Designing a minibinder against a molybdopterin synthase sulfur carrier subunit

The target is the bacterial sulfur carrier subunit of molybdopterin synthase, a small protein that supplies sulfur for making the molybdenum cofactor.

Target sequence: MRIHIKYLVNIRELTGKKQEYVDFPNSSTLKDFADWLQEQYALVLPSRSIMTLLNGKNWNCYPEKIATKVQDGDEIVLFPPISGG

The starting binder, 94 residues long: DELTMSDVLDFYDEIITVLRKAARSGDPRRAARELKKIRRRLERKNRKKNDYKGRAFLEFLNAIIRALESGRSFDDLDAFVDNLFDFLYDIANQ

Modelled complex:
């Protein structure tokens, strides 16, 4: 299944990309995404420095939190929660 | 015709990128011109919808543009940026 990942603001500087498409095995979760992200960019999630939205909602709003399954065509957006910008 | 959360986040990214560049260069009037281009695109995407996300985002964007045109320092703009982020945070946690 294919996931669209967007890196906003400062996160783009850490990854060197504005966005990318990544294939994950079926039944992958946000935990699997977090593990992939750490391996690729040394970015650790969850983080107080990085807000993570799955389809426009904070991962904390899903009942299963980081164990939430991702699906084909899902969008994950990473951006810094701010102050001091 | 509807503004998606993805659309709103794209506009947010563009706005913050303009503001960060302007803070480094010290050119608030150029930033205001760039933000007006973003505003026109947001208005077109929102023109048929009485969508509360689009309306609120336009209100925040207009306030930032007016502050930049009045020659306010970027320290004063932090409050406007924080209000915009708080709005995005609120809708992302609904």
């Amino acid at each position: 299944m294919r996931i669209h990942i967007k890196y906003l603001v400062n996160i783009r500087e850490l990854t060197g990309k504005k966005q990318e498409y990544v294939d994950f095995p079926n039944s992958s979760t946000l935990k699997d995404f977090a593990d992939w992200l750490q391996e690729q960019y040394a970015l650790v999630l969850p983080s107080r420095s990085i807000m993570t939205l799955l389809n426009g909602k904070n991962w904390n709003c899903y009942p299963e939190k980081i164990a939430t399954k991702v699906q084909d065509g899902d969008e994950i957006v990473l951006f810094p929660p701010i102050s001091g910008g | 015709d509807e503004l998606t959360m993805s659309d709103v986040l794209d506009f947010y990214d563009e706005i913050i990128t303009v503001l960060r560049k302007a803070a480094r260069s010290g050119d608030p009037r150029r930033a205001a011109r760039e933000l007006k281009k973003i505003r026109r695109r947001l208005e077109r995407k929102n023109r048929k919808k009485n969508d509360y996300k689009g309306r609120a985002f336009l209100e925040f964007l207009n306030a930032i543009i007016r502050a930049l045109e009045s020659g306010r320092s970027f320290d004063d703009l932090d409050a406007f940026v924080d209000n915009l982020f708080d709005f995005l945070y609120d809708i992302a946690n609904q």

The site on the target centres on the hydrophobic strand residues L8, M51, L53, V77 and F79. Around them lie K6, the stretch from V9 to E13, the G56–N58 loop, C61 and the tail from P80 to G85. The binder meets this surface with helices 1 and 4.

All structures and binding changes here are computed by a model, and none is measured. Each variant is compared with the template, the best design so far. Changes are always in the binder.

A first pass on T17→D with A92→W suggests that they hurt binding. In the template, T17 of helix 1 hydrogen-bonds to the target's R12. A92 of helix 4 rests on the target's L53, its backbone hydrogen-bonded to that of N58. The variant cannot be placed reliably. Tryptophan may be too large for so close an approach, but the aspartate could also contribute. The template stays.

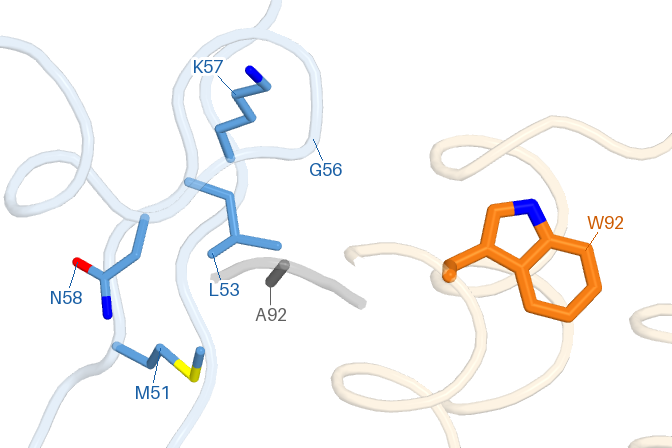
A92→W laid onto the template's pose near target L53, G56 and N58, with the old side chain gray, the new one orange and target residues blue. Throughout, dashed lines are the polar contacts of just the one model drawn; the discussion ignores those that don't recur across predictions.

Predicted affinity for I16→G with Y89→I is greatly improved. In helix 1, G16 only grazes the target's V9, where isoleucine packed, while I89 in helix 4 keeps tyrosine's contact with M51. The binder's S6 loses its hydrogen bond to the target's E75, but its Y12 now lies against I82 and hydrogen-bonds to the backbone of P80 and I82. The smaller side chains may let the target's tail settle closer. Both changes enter the template.

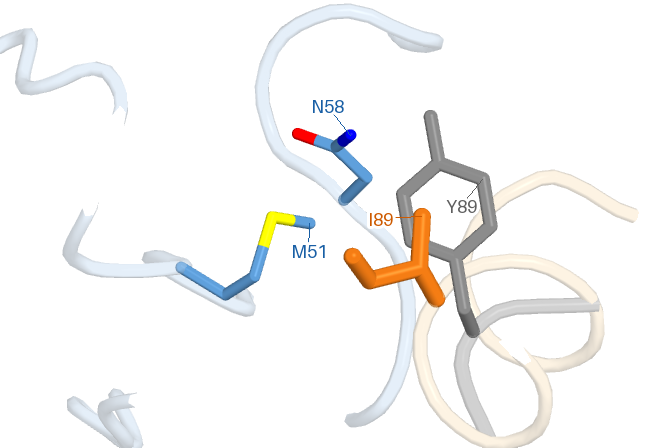
Y89→I beside target M51 and N58.

The bottom line on M5→F with Q94→M is much poorer predicted binding. M5, early in helix 1, lies against the target's L53 and G56, while the terminal Q94 just brushes K57. No trustworthy complex emerges. A rigid ring may fit less well than flexible methionine, though the two changes are not separated. Neither is kept.

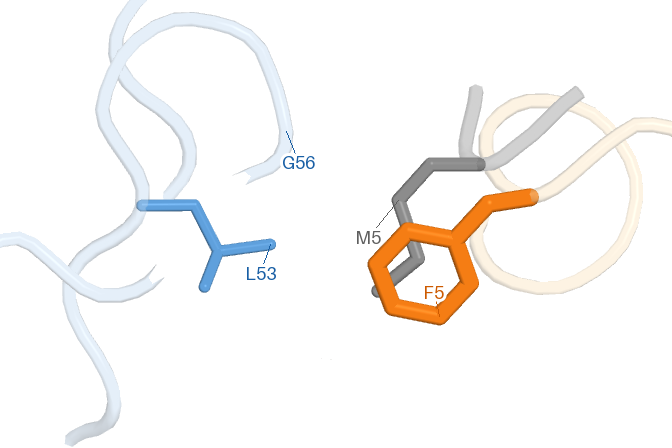
M5→F beside target L53 and G56.

R20→L with D78→H appears to help binding in the model. R20 in helix 1 contacted the target's V9 and N10 and formed a salt bridge with E13, whereas leucine keeps only N10. Position 78 in helix 4 skims the target's G84 before and after, and the binder's Y12 gains contact with V9. The salt bridge seems dispensable, perhaps because exposed ion pairs compete with water. Both changes are carried forward.

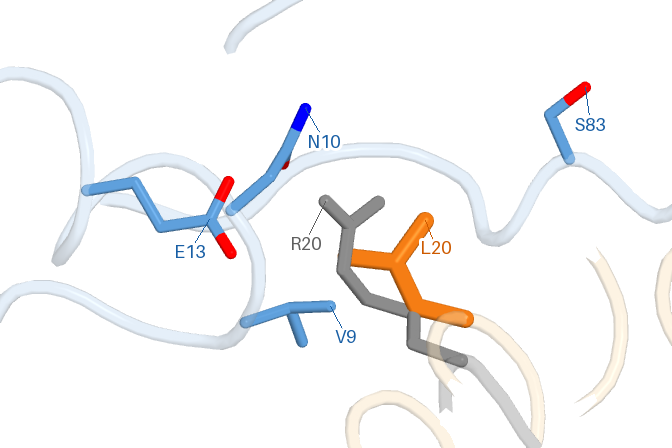
R20→L near target V9, N10 and E13.

Computed affinity for R47→G with L88→I is essentially unaltered. Position 47 in helix 2 has no lasting contact with the target in either form. In helix 4, isoleucine meets the target's F79 as leucine did, which fits their similar size and hydrophobicity. The template remains as it is.

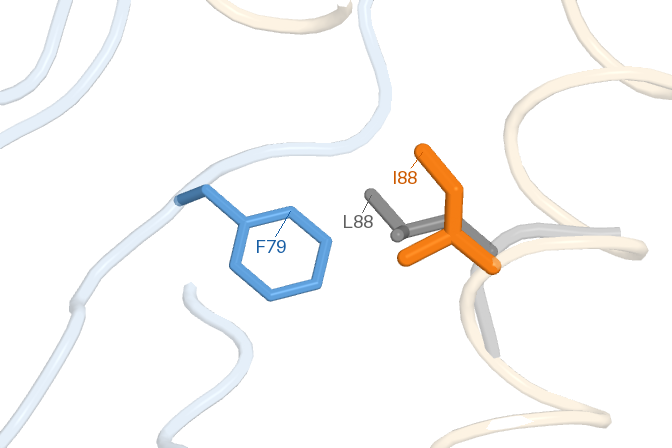
L88→I beside target F79.

The result for Y12→H with D13→T is far weaker predicted binding. These helix 1 neighbours do a great deal. Y12 touches the target's V9, F79 and I82 and hydrogen-bonds to the tail's backbone. D13 touches L8, hydrogen-bonds to the backbone of V9 and pairs with R12. The variant has no dependable placement, plausibly because histidine lacks tyrosine's reach and threonine lacks the charge. Both are dropped.

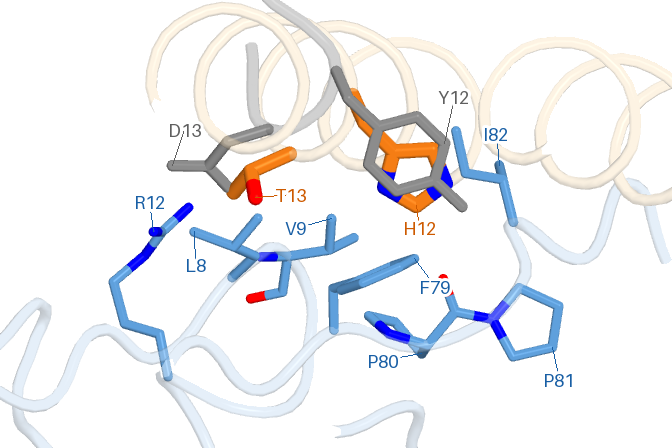
Y12→H and D13→T laid onto the template's pose among target L8, V9, R12 and F79 to I82.

L88→F with A92→S seems, by prediction, to hurt binding. In helix 4, F88 still meets the target's F79, and S92 keeps both the L53 contact and the backbone bond to N58. The contacts therefore do not explain the loss, although a bulkier ring or a hydroxyl beside leucine might carry a cost. The template stands.

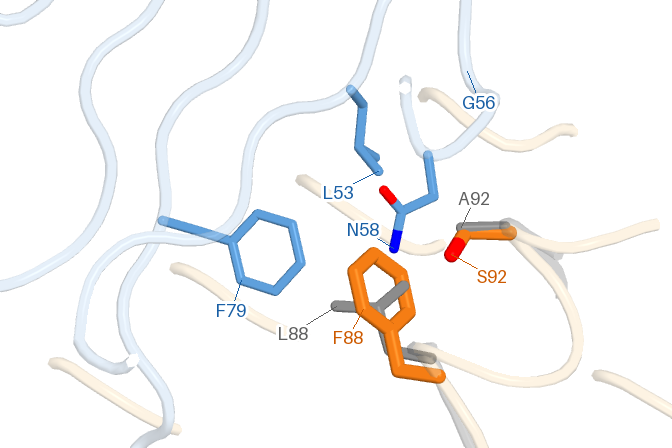
A92→S and L88→F near target L53, N58 and F79.

Modelled affinity for F85→L with A92→Q is severely compromised. F85 in helix 4 spans the target's M51, F79, P80 and P81, but leucine reaches only F79. Q92 loses both L53 and the bond to N58. The binder's L9 and L88 also leave F79 and its Y12 leaves V9, while its I89 and N93 pick up L53 and K57. This suggests a shifted, poorer fit, and the variant is set aside.

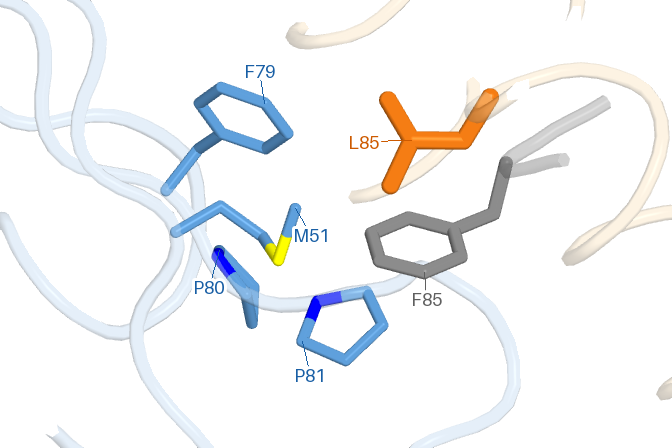
F85→L near target M51, F79, P80 and P81.

The bottom line on L20→R with N93→L is a large predicted loss. L20 touches the target's N10, and N93, at the end of helix 4, hydrogen-bonds to N58 and contacts C61. The model finds no convincing arrangement. Earlier designs were placed well with R20, so suspicion falls on L93, whose side chain cannot hydrogen-bond, but it is not tested alone. Neither change survives.

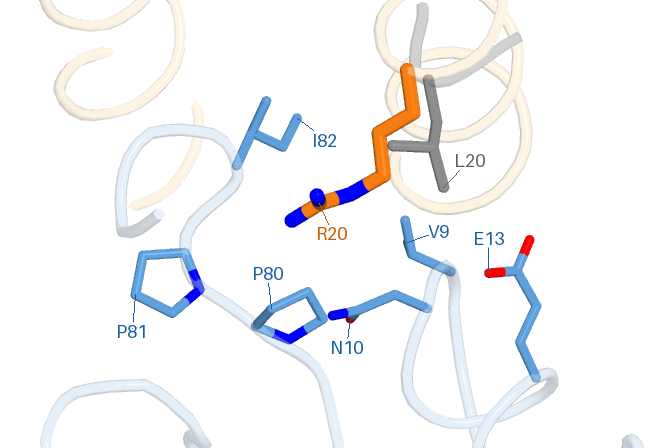
L20→R near target V9, N10 and E13.

F74→Q with D82→K is predicted to help binding. Both sit in helix 4. F74 only grazed the target's G84, and neither Q74 nor either residue at 82 holds a contact. Removing a peripheral hydrophobic ring or altering the surface charge may matter, but the contacts offer no explanation. The variant becomes the template.

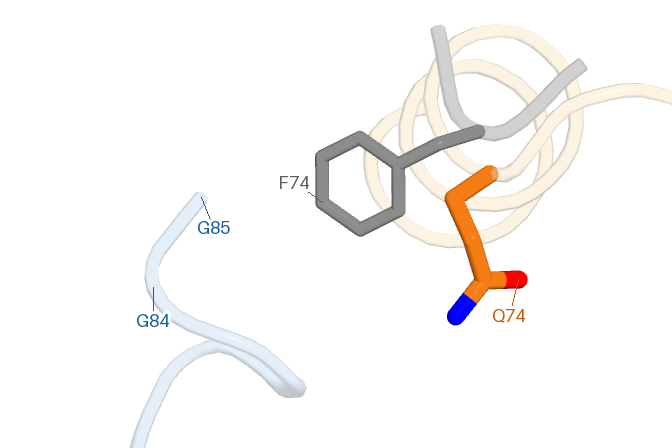
F74→Q near target G84 and G85.

Expected affinity for M5→I with L19→M is about the same. In helix 1, I5 keeps methionine's contact with the target's G56, while M19 gives up leucine's contact with I82. Position 5 seems to accept another aliphatic residue, and the contact at 19 appears minor. The template does not change.

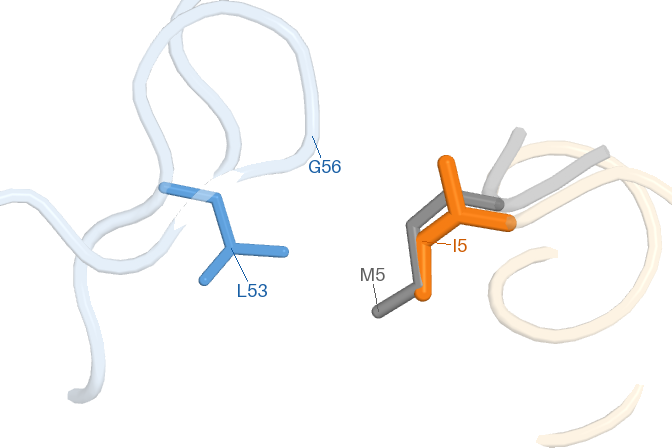
M5→I beside target L53 and G56.

For I89→K with A92→D, the verdict is much poorer computed binding. I89 lies on the target's M51 and F79, and A92 on L53. The variant cannot be positioned with confidence. Both changes bring charges to a hydrophobic surface, where shedding their water would probably be costly. Both are discarded.

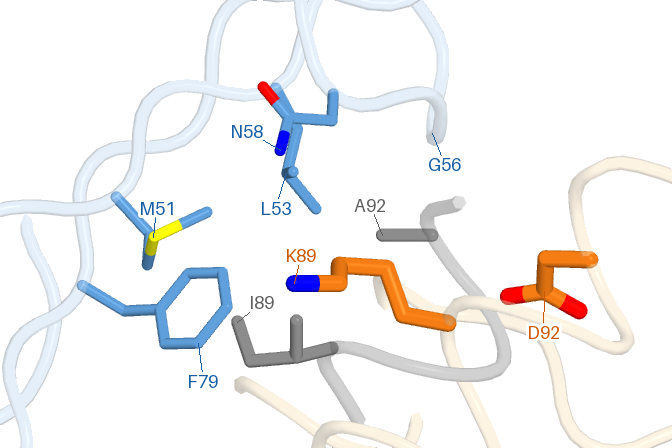
A92→D and I89→K laid onto the template's pose near target M51, L53, N58 and F79.

R24→I with F85→V looks very harmful to binding in the model. Isoleucine loses the salt bridge from R24 of helix 1 to the target's E13. Valine keeps only P81 from the hydrophobic patch that F85 covered. The binder's I89 also loses F79, and its H78 loses S83. As with leucine, a smaller residue at 85 seems to leave the patch underfilled, though the lost salt bridge may add to the damage. The template holds.

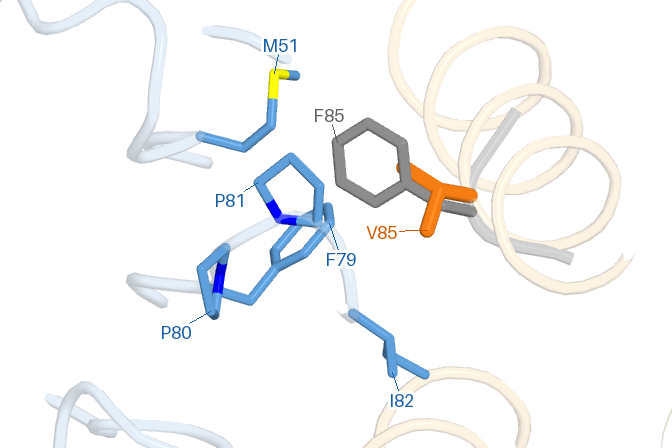
F85→V near target M51 and F79 to I82.

Predicted affinity for Y12→F with A92→V is strongly compromised. F12 touches the target's L8, V9 and F79 but loses I82 and, having no hydroxyl, the hydrogen bond to P80. V92 still touches L53 but loses the backbone bond to N58. The binder's L9, L19 and L20 each shed a contact, while its F85 gains I82. Either missing hydrogen bond could matter, and neither change is kept.

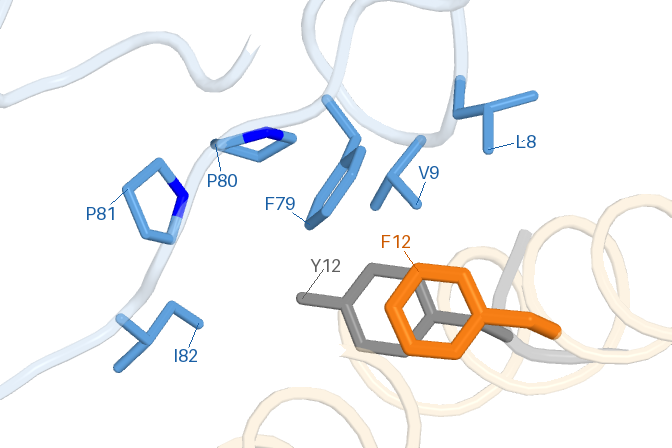
Y12→F near target L8, V9 and F79 to I82.

The bottom line on V81→A is improved predicted binding. This helix 4 position touches the target's I82 before and after, so the contacts do not show why. Here the change is made alone and earns the credit. Alanine favors helices more than valine does and may leave the target's tail more room. It joins the template.

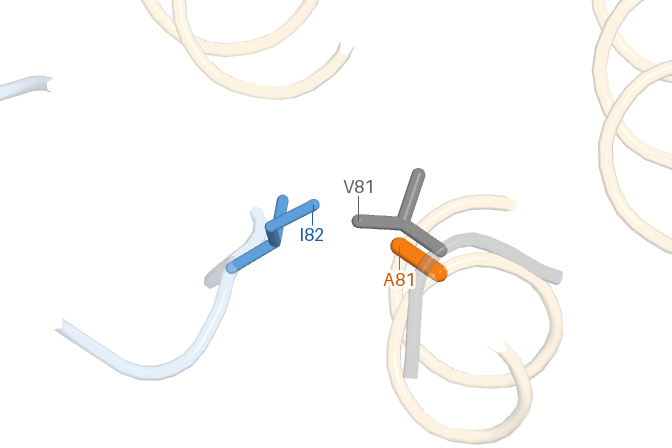
V81→A beside target I82.

S6→R with D76→A is expected to hurt binding. S6 in helix 1 hardly reaches the target's K6. Arginine forms a salt bridge with E75 but also brings its positive charge close to K6, and that repulsion may outweigh the gain. Position 76 in helix 4 stays out of contact. New contacts from the binder's Y12 to V9 and Q74 to G84 do not rescue the variant, and the template stays.

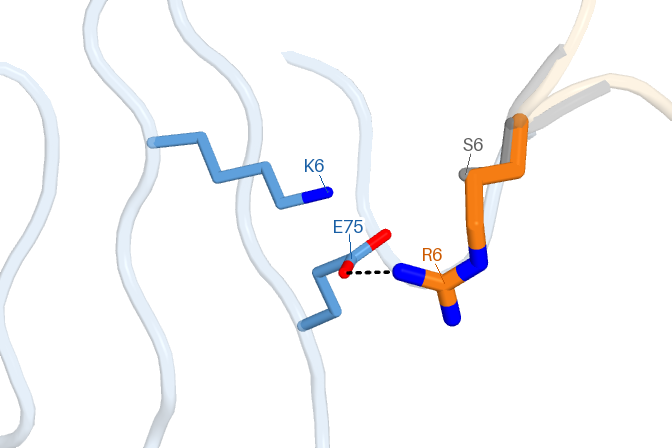
S6→R near target K6 and E75.

Computed affinity for E43→R with F80→A is improved. Neither position, in helices 2 and 4 respectively, holds a target contact before or after. Elsewhere the binder's L20 gains V9, L77 gains G84 and A81 gains S83, while L19 loses I82 and H78 loses S83. The effect is presumably indirect, perhaps a small adjustment of the helices against the tail. Both changes are adopted.

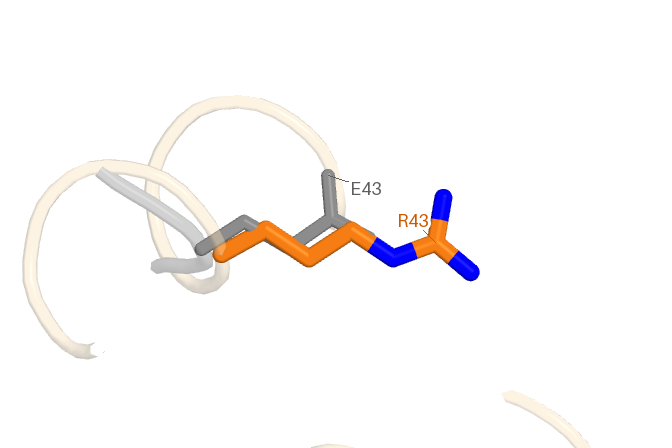
E43→R, with no target residue close enough to be drawn.

The outcome for L77→M with A92→R is far poorer predicted binding. In helix 4, methionine loses leucine's contact with the target's G84. R92 lies against G56 and K57, giving up L53 and the backbone bond to N58. The binder's M5 also loses G56, and its L9 loses L8 and F79. The long arginine may wedge this end of the interface open. The template is retained.

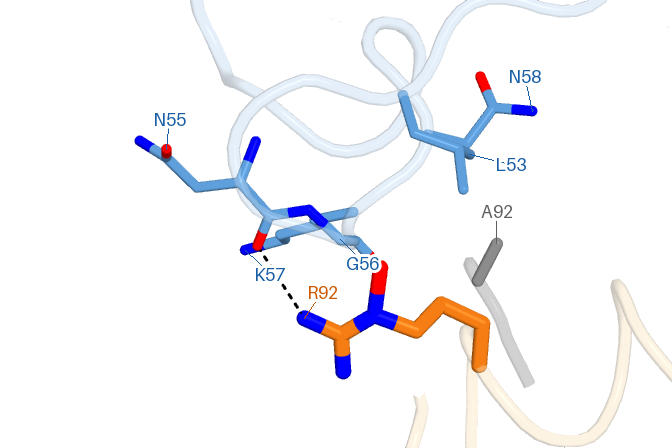
A92→R near target L53 and N55 to N58.

The best design overall carries I16→G, R20→L, E43→R, F74→Q, D78→H, F80→A, V81→A, D82→K and Y89→I. Its interface is modelled with confidence, and it is predicted to bind far better than the starting binder.

Final sequence: DELTMSDVLDFYDEIGTVLLKAARSGDPRRAARELKKIRRRLRRKNRKKNDYKGRAFLEFLNAIIRALESGRSQDDLHAAAKNLFDFLIDIANQ

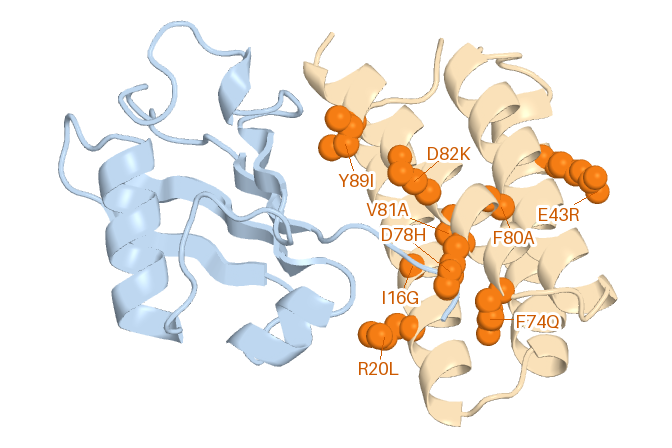
The final complex, with the target pale blue, the binder pale orange and side chains that differ from the start as orange spheres.

The predictions favor a hydrophobic centre, with the binder's L9, F85, L88 and I89 covering the target's L8, M51, L53, V77 and F79. Position 85 appears to need a large ring, while 5 and 88 tolerate isoleucine. At 92 they favor alanine, which sits against L53 with its backbone bonded to N58. Every variant replacing it fares worse, although each also carries a second change.

Around that centre, the predictions favor tyrosine at binder position 12 to hydrogen-bond to the target's tail, aspartate at 13 for R12 and the backbone of V9, and asparagine at 93 for N58. The binder's T17 and R24 add polar links to R12 and E13. Alanine suits 81, and glycine at 16 and leucine at 20 both arrive in favorable pairs. The things to avoid appear to be bulk at 92, a smaller residue at 85, charges on the hydrophobic centre and a positive side chain beside the target's K6.